Q: The target is a cysteine-rich CPCC domain-containing protein from Mucilaginibacter: MILRRKEAIILSSFFKFFSLSEDARMAEIENALAEFSLEIEDVSAEISNYRARKHIEHRFSFFTNNYLQTFLHNHIGTTVEVKGRSPKLLPCVCCGYETLIGIGWEICNVCYWEDDGVTELHKISSANHMSLFEAKENFKKLGVKLEERLKYVDPDRMLQFEKSK

The starting design is an 83-residue minibinder: MSEEEEFFEYLLERIAKATNPKLRAFLLAFLFYTKTFPKTSTFKSLIRDLAVNFEFEMKEDDDDDDDELLEALKKFIKKILYK

Folding the sequences together gives this model.
């Protein structure tokens, strides 16, 4: 099966959202509605489902073509080839994964480092409340800048993004 | 040819002709779920939610050609629910 990248992203969002357990679906809805400062009680179930699927679609729009192919293959059971330009992302200074759009003040989706412009190894980042050195050491041990942030990152994150170098 | 077979032939033709990636992705998702899963009450609820999700997507585009497709999908979904 051959898909254009935009088709693969949208198709993946339907598979991801409609495969979720009830609890996981509610968590996605809460996350999506929080972006608009809304609660579940403020909107219909149909609007909640739509916003959650669109939130997932946006998240998938940053993943590599290789990950989209693997994700879709696992759902469909046939080989999927994704055609189109892979996203152009910048490496995170903490983990080296290409996760940043480049607008500044972004949180890395792999290690959860907030890009506040700190690049000096031992300088304390005010946004992260630790040095880049500490964050790199934690990433080596834990896969994230701080253990408490592990619940906010995707288990597949290192397959979803390219590693620089 | 049964009505169900006619509907899937129509769906495959729309997938082949679709230039809008949103429409084509949805039709592929719809085709996958309707052909591969048993027609339980859980499946019927899932396919209804999937179609409603897409209906919100299409309202943003204001494309009249999609109204005919949406009516055909709703008719087919009703038919699934009877079984």
């Amino acid at each position: 099966m051959i898909l254009r990248r935009k088709e693969a992203i949208i198709l993946s969002s339907f598979f991801k959202f409609f495969s979720l357990s009830e609890d996981a679906r509610m968590a996605e809805i809460e996350n999506a509605l929080a972006e608009f400062s809304l609660e579940i009680e403020d909107v219909s179930a149909e609007i909640s489902n739509y916003r959650a699927r669109k939130h997932i679609e946006h998240r998938f729009s940053f993943f590599t073509n290789n990950y989209l192919q693997t994700f879709l293959h696992n759902h469909i059971g046939t080989t999927v080839e994704v055609k189109g330009r892979s996203p152009k992302l910048l490496p995170c200074v903490c983990c080296g994964y290409e996760t940043l759009i480049g607008i500044g003040w972004e949180i890395c989706n792999v290690c959860y480092w907030e890009d506040d412009g700190v690049t000096e190894l031992h300088k304390i980042s005010s946004a992260n409340h630790m040095s880049l050195f500490e964050a790199k050491e934690n990433f080596k041990k834990l896969g994230v800048k701080l253990e408490e942030r592990l619940k906010y990152v995707d288990p597949d994150r290192m397959l979803q993004f390219e590693k620089s170098k | 040819m049964s009505e169900e077979e006619e509907f899937f032939e129509y769906l495959l033709e729309r997938i082949a002709k679709a230039t809008n990636p949103k429409l084509r992705a949805f039709l592929l998702a719809f085709l996958f779920y309707t052909k591969t899963f048993p027609k339980t009450s859980t499946f019927k609820s899932l396919i209804r939610d999937l179609a409603v999700n897409f209906e919100f997507e299409m309202k943003e585009d204001d494309d009249d050609d999609d109204d005919e497709l949406l009516e055909a999908l709703k008719k087919f979904i009703k038919k699934i629910l009877y079984k």

How does it sit?

A: All structures and binding changes here are computed, with no measurement to confirm them. The binder's second helix lies along target E7, I10, L11, F14 and F15, with binder R24 forming a salt bridge to E7. Its third helix covers target F18 and reaches E46, Y50, R53 and K54.

Q: Binder N20, in a loop, grazes target R4. Binder E57 rests on target Y50 and pairs with R53 and K54, close to the target's own E57. Could N20A with E57D boost predicted binding?

A: No, binding is predicted to weaken sharply. No reliable bound arrangement emerges, so the contacts cannot show which substitution is responsible.

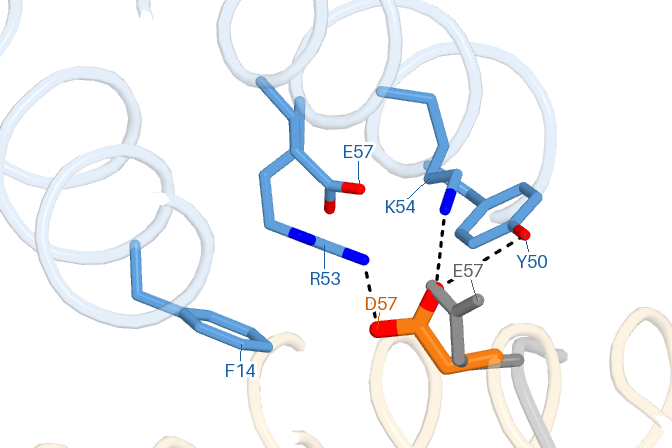
Binder E57D near target Y50, R53, K54 and E57, with the old side chain gray, the new one orange and target residues blue. These views use one predicted model apiece and draw its polar contacts as dashes; the description keeps to bonds found in a majority of the models.

Q: Binder Y33 touches target F15, while F37 has no lasting contact. If the starting design acquires Y33L and F37Y, which way does binding move?

A: Upward, by prediction. L33 meets target F14, F15 and F18, while Y37 and binder F43 also reach F18. Fuller coverage of these hydrophobic rings plausibly explains the gain, though neither substitution is isolated. This variant becomes the current lead.

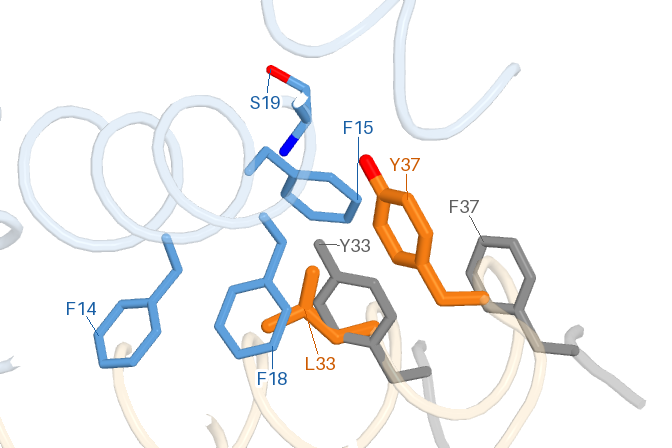
Binder Y33L and F37Y beside target F14, F15 and F18.

Q: Binder L28 touches target L11, and D49 lies against target E46 and hydrogen-bonds to target N49. Does L28F with D49N gain affinity?

A: No, predicted affinity falls. F28 adds target M1 and L3, and the new asparagine bonds to target Y50's backbone. But binder L50 loses F17 and F18, which may outweigh those additions.

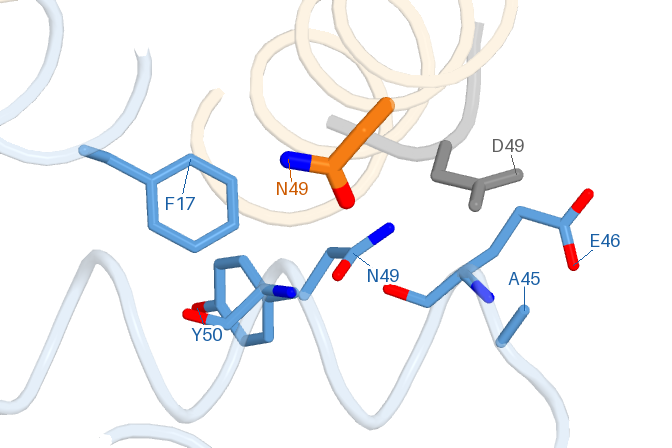
Binder D49N near target E46, N49 and Y50.

Q: Binder L33 spans three target phenylalanines, and binder E57 bonds to target Y50 and pairs with R53 and K54. Predict the effect of L33A with E57Q on complex formation.

A: It is predicted to be disfavoured. A33 only brushes F15, and neutral Q57 keeps the hydrogen bond without the salt bridges. Either loss could account for the decline.

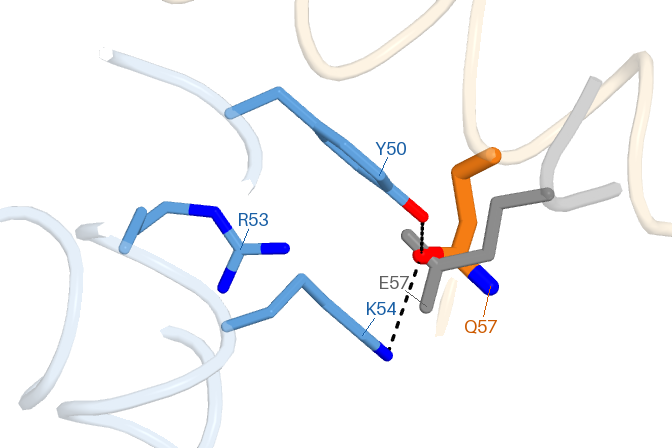
Binder E57Q beside target Y50, R53 and K54.

Q: Binder Y37 rests on target F18, and L46 on F17, F18 and R25. Tell me what Y37I with L46W does to affinity.

A: It lowers predicted affinity greatly. I37 loses contact, W46 keeps only F18, and binder L33 leaves F14. The altered shapes probably fit the phenylalanine patch poorly.

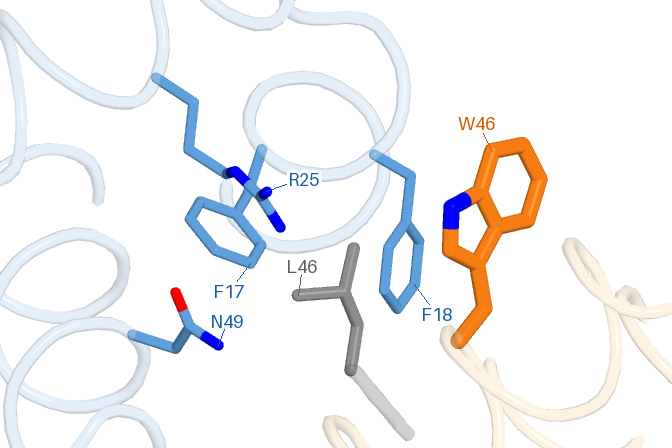
Binder L46W near target F17, F18 and R25.

Q: Binder F32 contacts target M1, F15 and I76, and F43 contacts F18. Could F32L with F43K strengthen binding?

A: No, it is expected to weaken it. L32 gives up M1, K43 finds no stable partner, and binder Y37 leaves F18. A smaller side chain and a charged one apparently cover less hydrophobic surface.

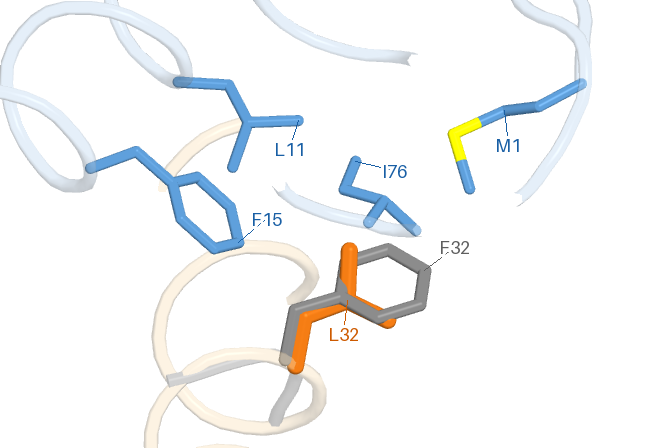
Binder F32L among target M1, L11, F15 and I76.

Q: Binder T36 skims target F15 and H75, while binder E57 engages Y50, R53 and K54 near target E57. With T36K and E57D, which way would binding move?

A: Upward, as modelled. K36 lies against F15 and hydrogen-bonds to H75, including its backbone. The shorter D57 keeps the Y50 bond and both salt bridges without the nearby like charge. Both may help, and this variant becomes the current lead. Since E57D is tolerated here, N20A becomes the likelier cause of the earlier collapse, though the backgrounds differ.

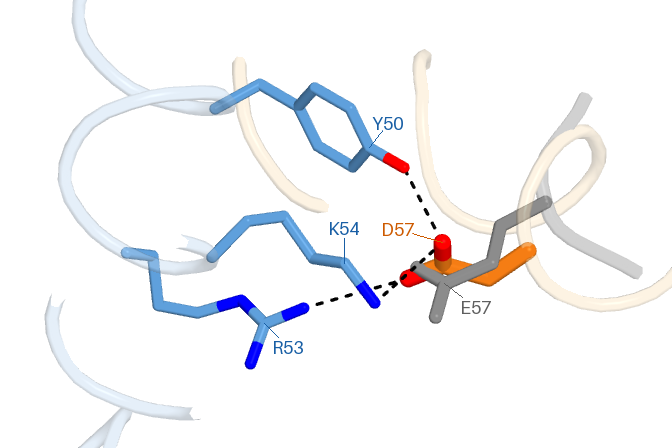
Binder E57D beside target Y50, R53 and K54.

Q: Binder L28 sits on target L11, and F32 on M1, F15 and I76. Is L28P with F32M an affinity gain?

A: No, a large loss is predicted, with no dependable model of the complex. Proline lacks a backbone amide hydrogen and may disrupt the second helix, although F32M could contribute.

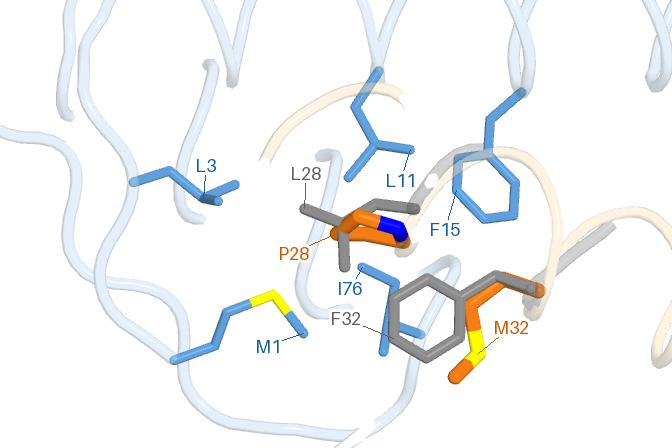
Binder F32M and L28P near target M1, L3, L11, F15 and I76.

Q: Binder P21 nestles against target R4, K6 and E7, while F56 now has no regular partner. How do P21S and F56L affect complex formation?

A: They are predicted to disfavour it. S21 hydrogen-bonds to R4 and retains K6 and E7, L56 stays unengaged, and binder D57 stops leaning on K54. Proline's rigidity may matter at the helix start, but the contacts leave the cause unclear.

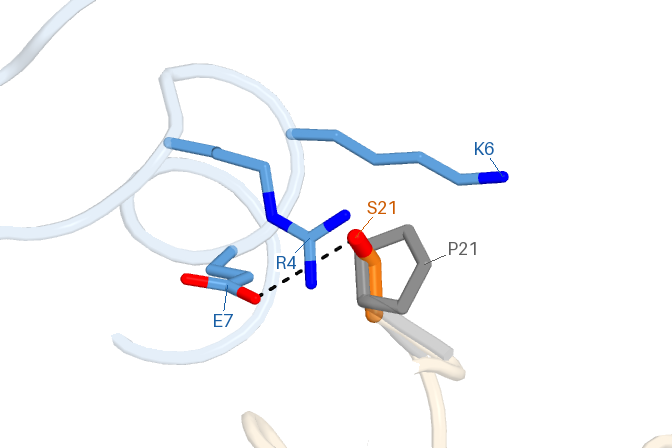
Binder P21S beside target R4, K6 and E7.

Q: Neither binder F7, in the first helix, nor K39, in a loop, steadily touches the target. What does F7E with K39E do to affinity?

A: It lowers it steeply, by prediction. Neither glutamate engages the target, while binder P21 loses R4 and N53 loses its bond to E46. The effect seems indirect, perhaps through the binder's fold or added negative charge.

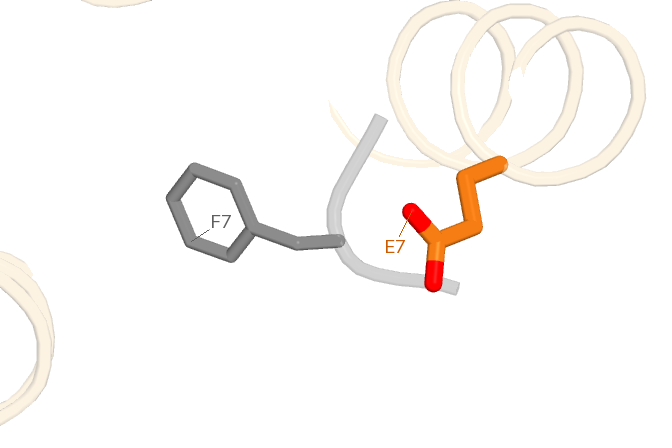
Binder F7E, with the old binder overlaid on the new pose and no target residue near enough to draw.

Q: Binder N53 bonds to target E46 and touches Y50, and F56 is unengaged. Could N53Q with F56L improve binding?

A: No, it is predicted to reduce it. Q53 bonds to target R53 instead, and L56 reaches Y50. Binder L50 loses F17 and R53, and D49 sits near the like-charged E46, suggesting a less favourable seating of the third helix.

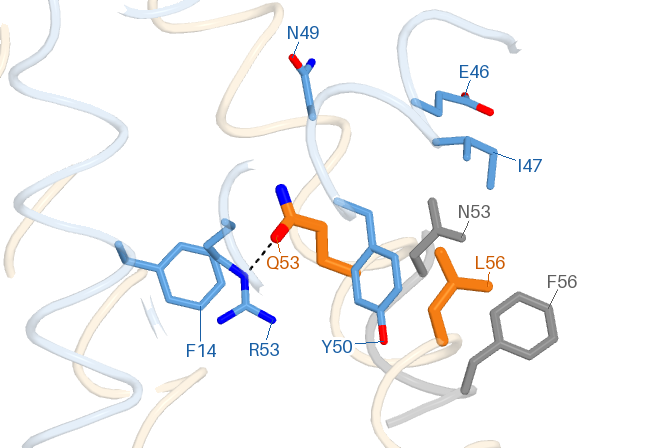
Binder N53Q and F56L near target E46, Y50 and R53.

Q: Binder R24 pairs with target E7, and L46 touches F17, F18 and R25. If the current lead acquires R24K and L46I, where does binding go?

A: Downward, according to the prediction. K24 preserves the salt bridge, but I46 retains only F18. Branching nearer the backbone may fit less well, though the lysine could also carry a cost.

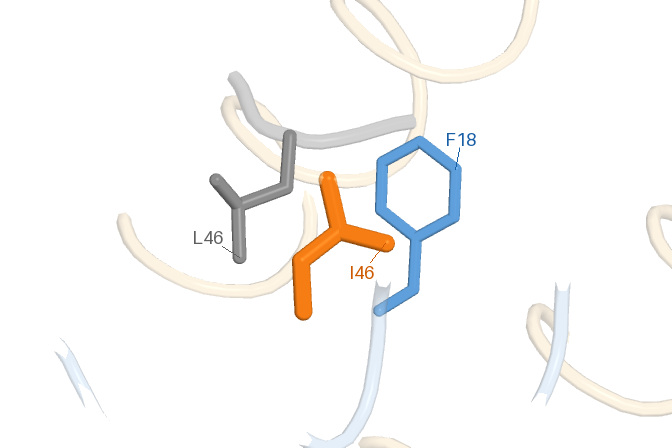
Binder L46I beside target F18, with the old binder overlaid on the new pose.

Q: Binder R24 has that salt bridge, and F43 touches target F18. Does R24E with F43M gain affinity?

A: No, predicted affinity drops heavily, and the binder finds no convincing placement. Glutamate facing target E7 would replace attraction with repulsion, a plausible cause, though F43M also removes an aromatic ring.

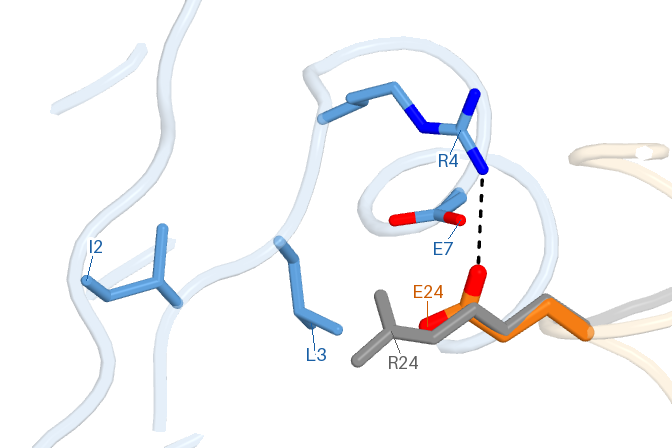
Binder R24E near target R4 and E7.

Q: Binder L33 covers target F14, F15 and F18, while K36 contacts F15 and bonds to H75. Predict the effect of L33M with K36N.

A: Complex formation is predicted to be strongly disfavoured. M33 keeps all three rings, but the shorter N36 hardly reaches F15 or H75. That points toward losing the lysine, without isolating it.

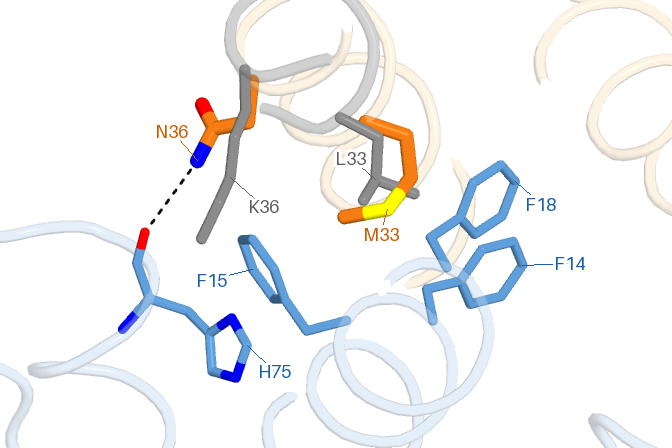
Binder L33M and K36N beside target F14, F15, F18 and H75.

Q: Binder T42 grazes target R25, and D49 touches E46 and bonds to target N49. Tell me what T42S with D49S does to affinity.

A: It lowers predicted affinity. S42 is unengaged, and S49 touches both neighbours without the hydrogen bond. Binder N53 switches its bond from E46 to target R53, and D57 packs less closely, so the polar network may be loosening.

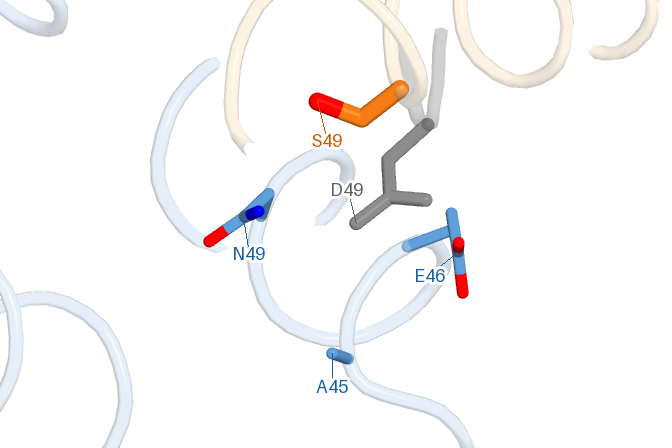
Binder D49S near target A45, E46 and N49.

Q: Again, binder R24 pairs with target E7, and L46 touches F17, F18 and R25. Could R24K with L46V boost predicted binding?

A: No, it is expected to reduce it greatly. The salt bridge survives, but V46 misses R25, binder N53 loses its E46 bond, and D57 packs less closely. Only position 46 differs from the isoleucine variant, so valine appears the poorer fit, perhaps because it is smaller.

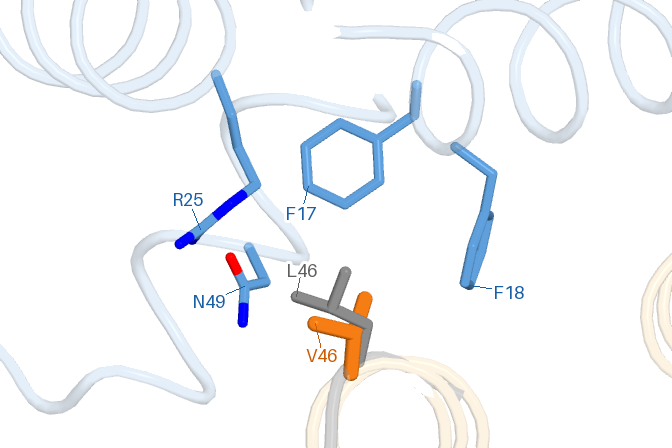
Binder L46V near target F17, F18 and R25.

Q: Binder A25 sits against target E7 and I10, and L50 against F14, F17, F18 and R53. With A25V and L50F, which way would binding move?

A: Far downward, as computed. V25 shifts to L11, F50 keeps only F14, and binder T19 and P21 lose contacts with R4, K6 and E7. The extra bulk probably pushes the binder out of position.

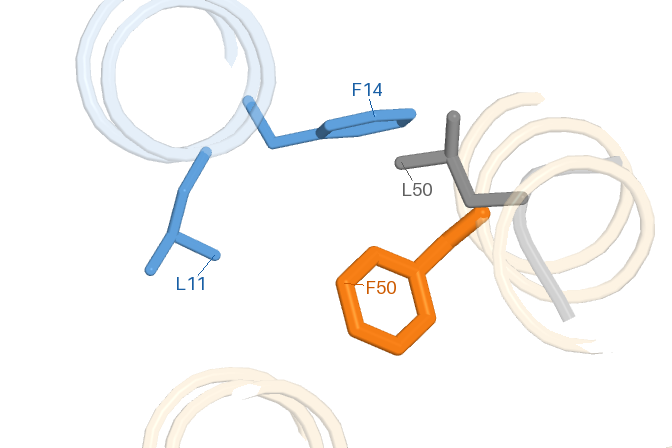
Binder L50F near target L11 and F14, with the old binder overlaid on the new pose.

Q: Which design comes out best overall?

A: The one carrying Y33L, T36K, F37Y and E57D, with a confidently modelled interface and better predicted binding than the start: MSEEEEFFEYLLERIAKATNPKLRAFLLAFLFLTKKYPKTSTFKSLIRDLAVNFEFDMKEDDDDDDDELLEALKKFIKKILYK

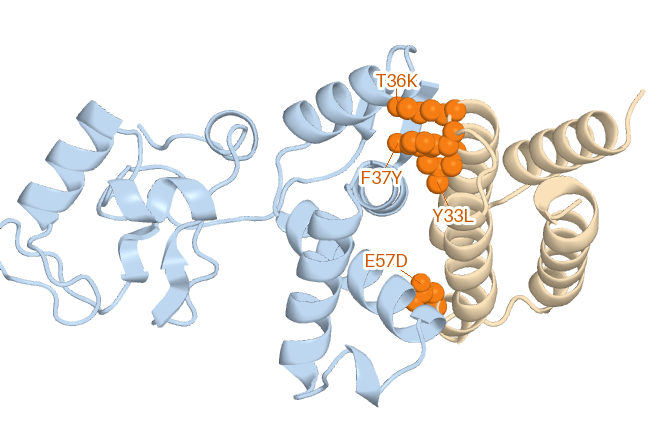
The final complex, with the target pale blue, the binder pale orange and side chains differing from the start as orange spheres.

Q: What does this target want from a binder?

A: The predictions favour close hydrophobic coverage of target F14, F15, F17 and F18, using binder leucines at 33, 46 and 50 and aromatics at 32, 37 and 43. Around that patch, they favour R24 opposite target E7, a long lysine at 36 reaching H75, D49 and N53 bonding to target N49 and E46, and an acid at 57 facing R53 and K54.

They argue against extra bulk at binder 25 and 50, replacing L46, proline within the second helix, an acid facing E7, and assuming that residues without target contacts are free to change. Because the substitutions come in pairs, these preferences for individual positions remain inferences.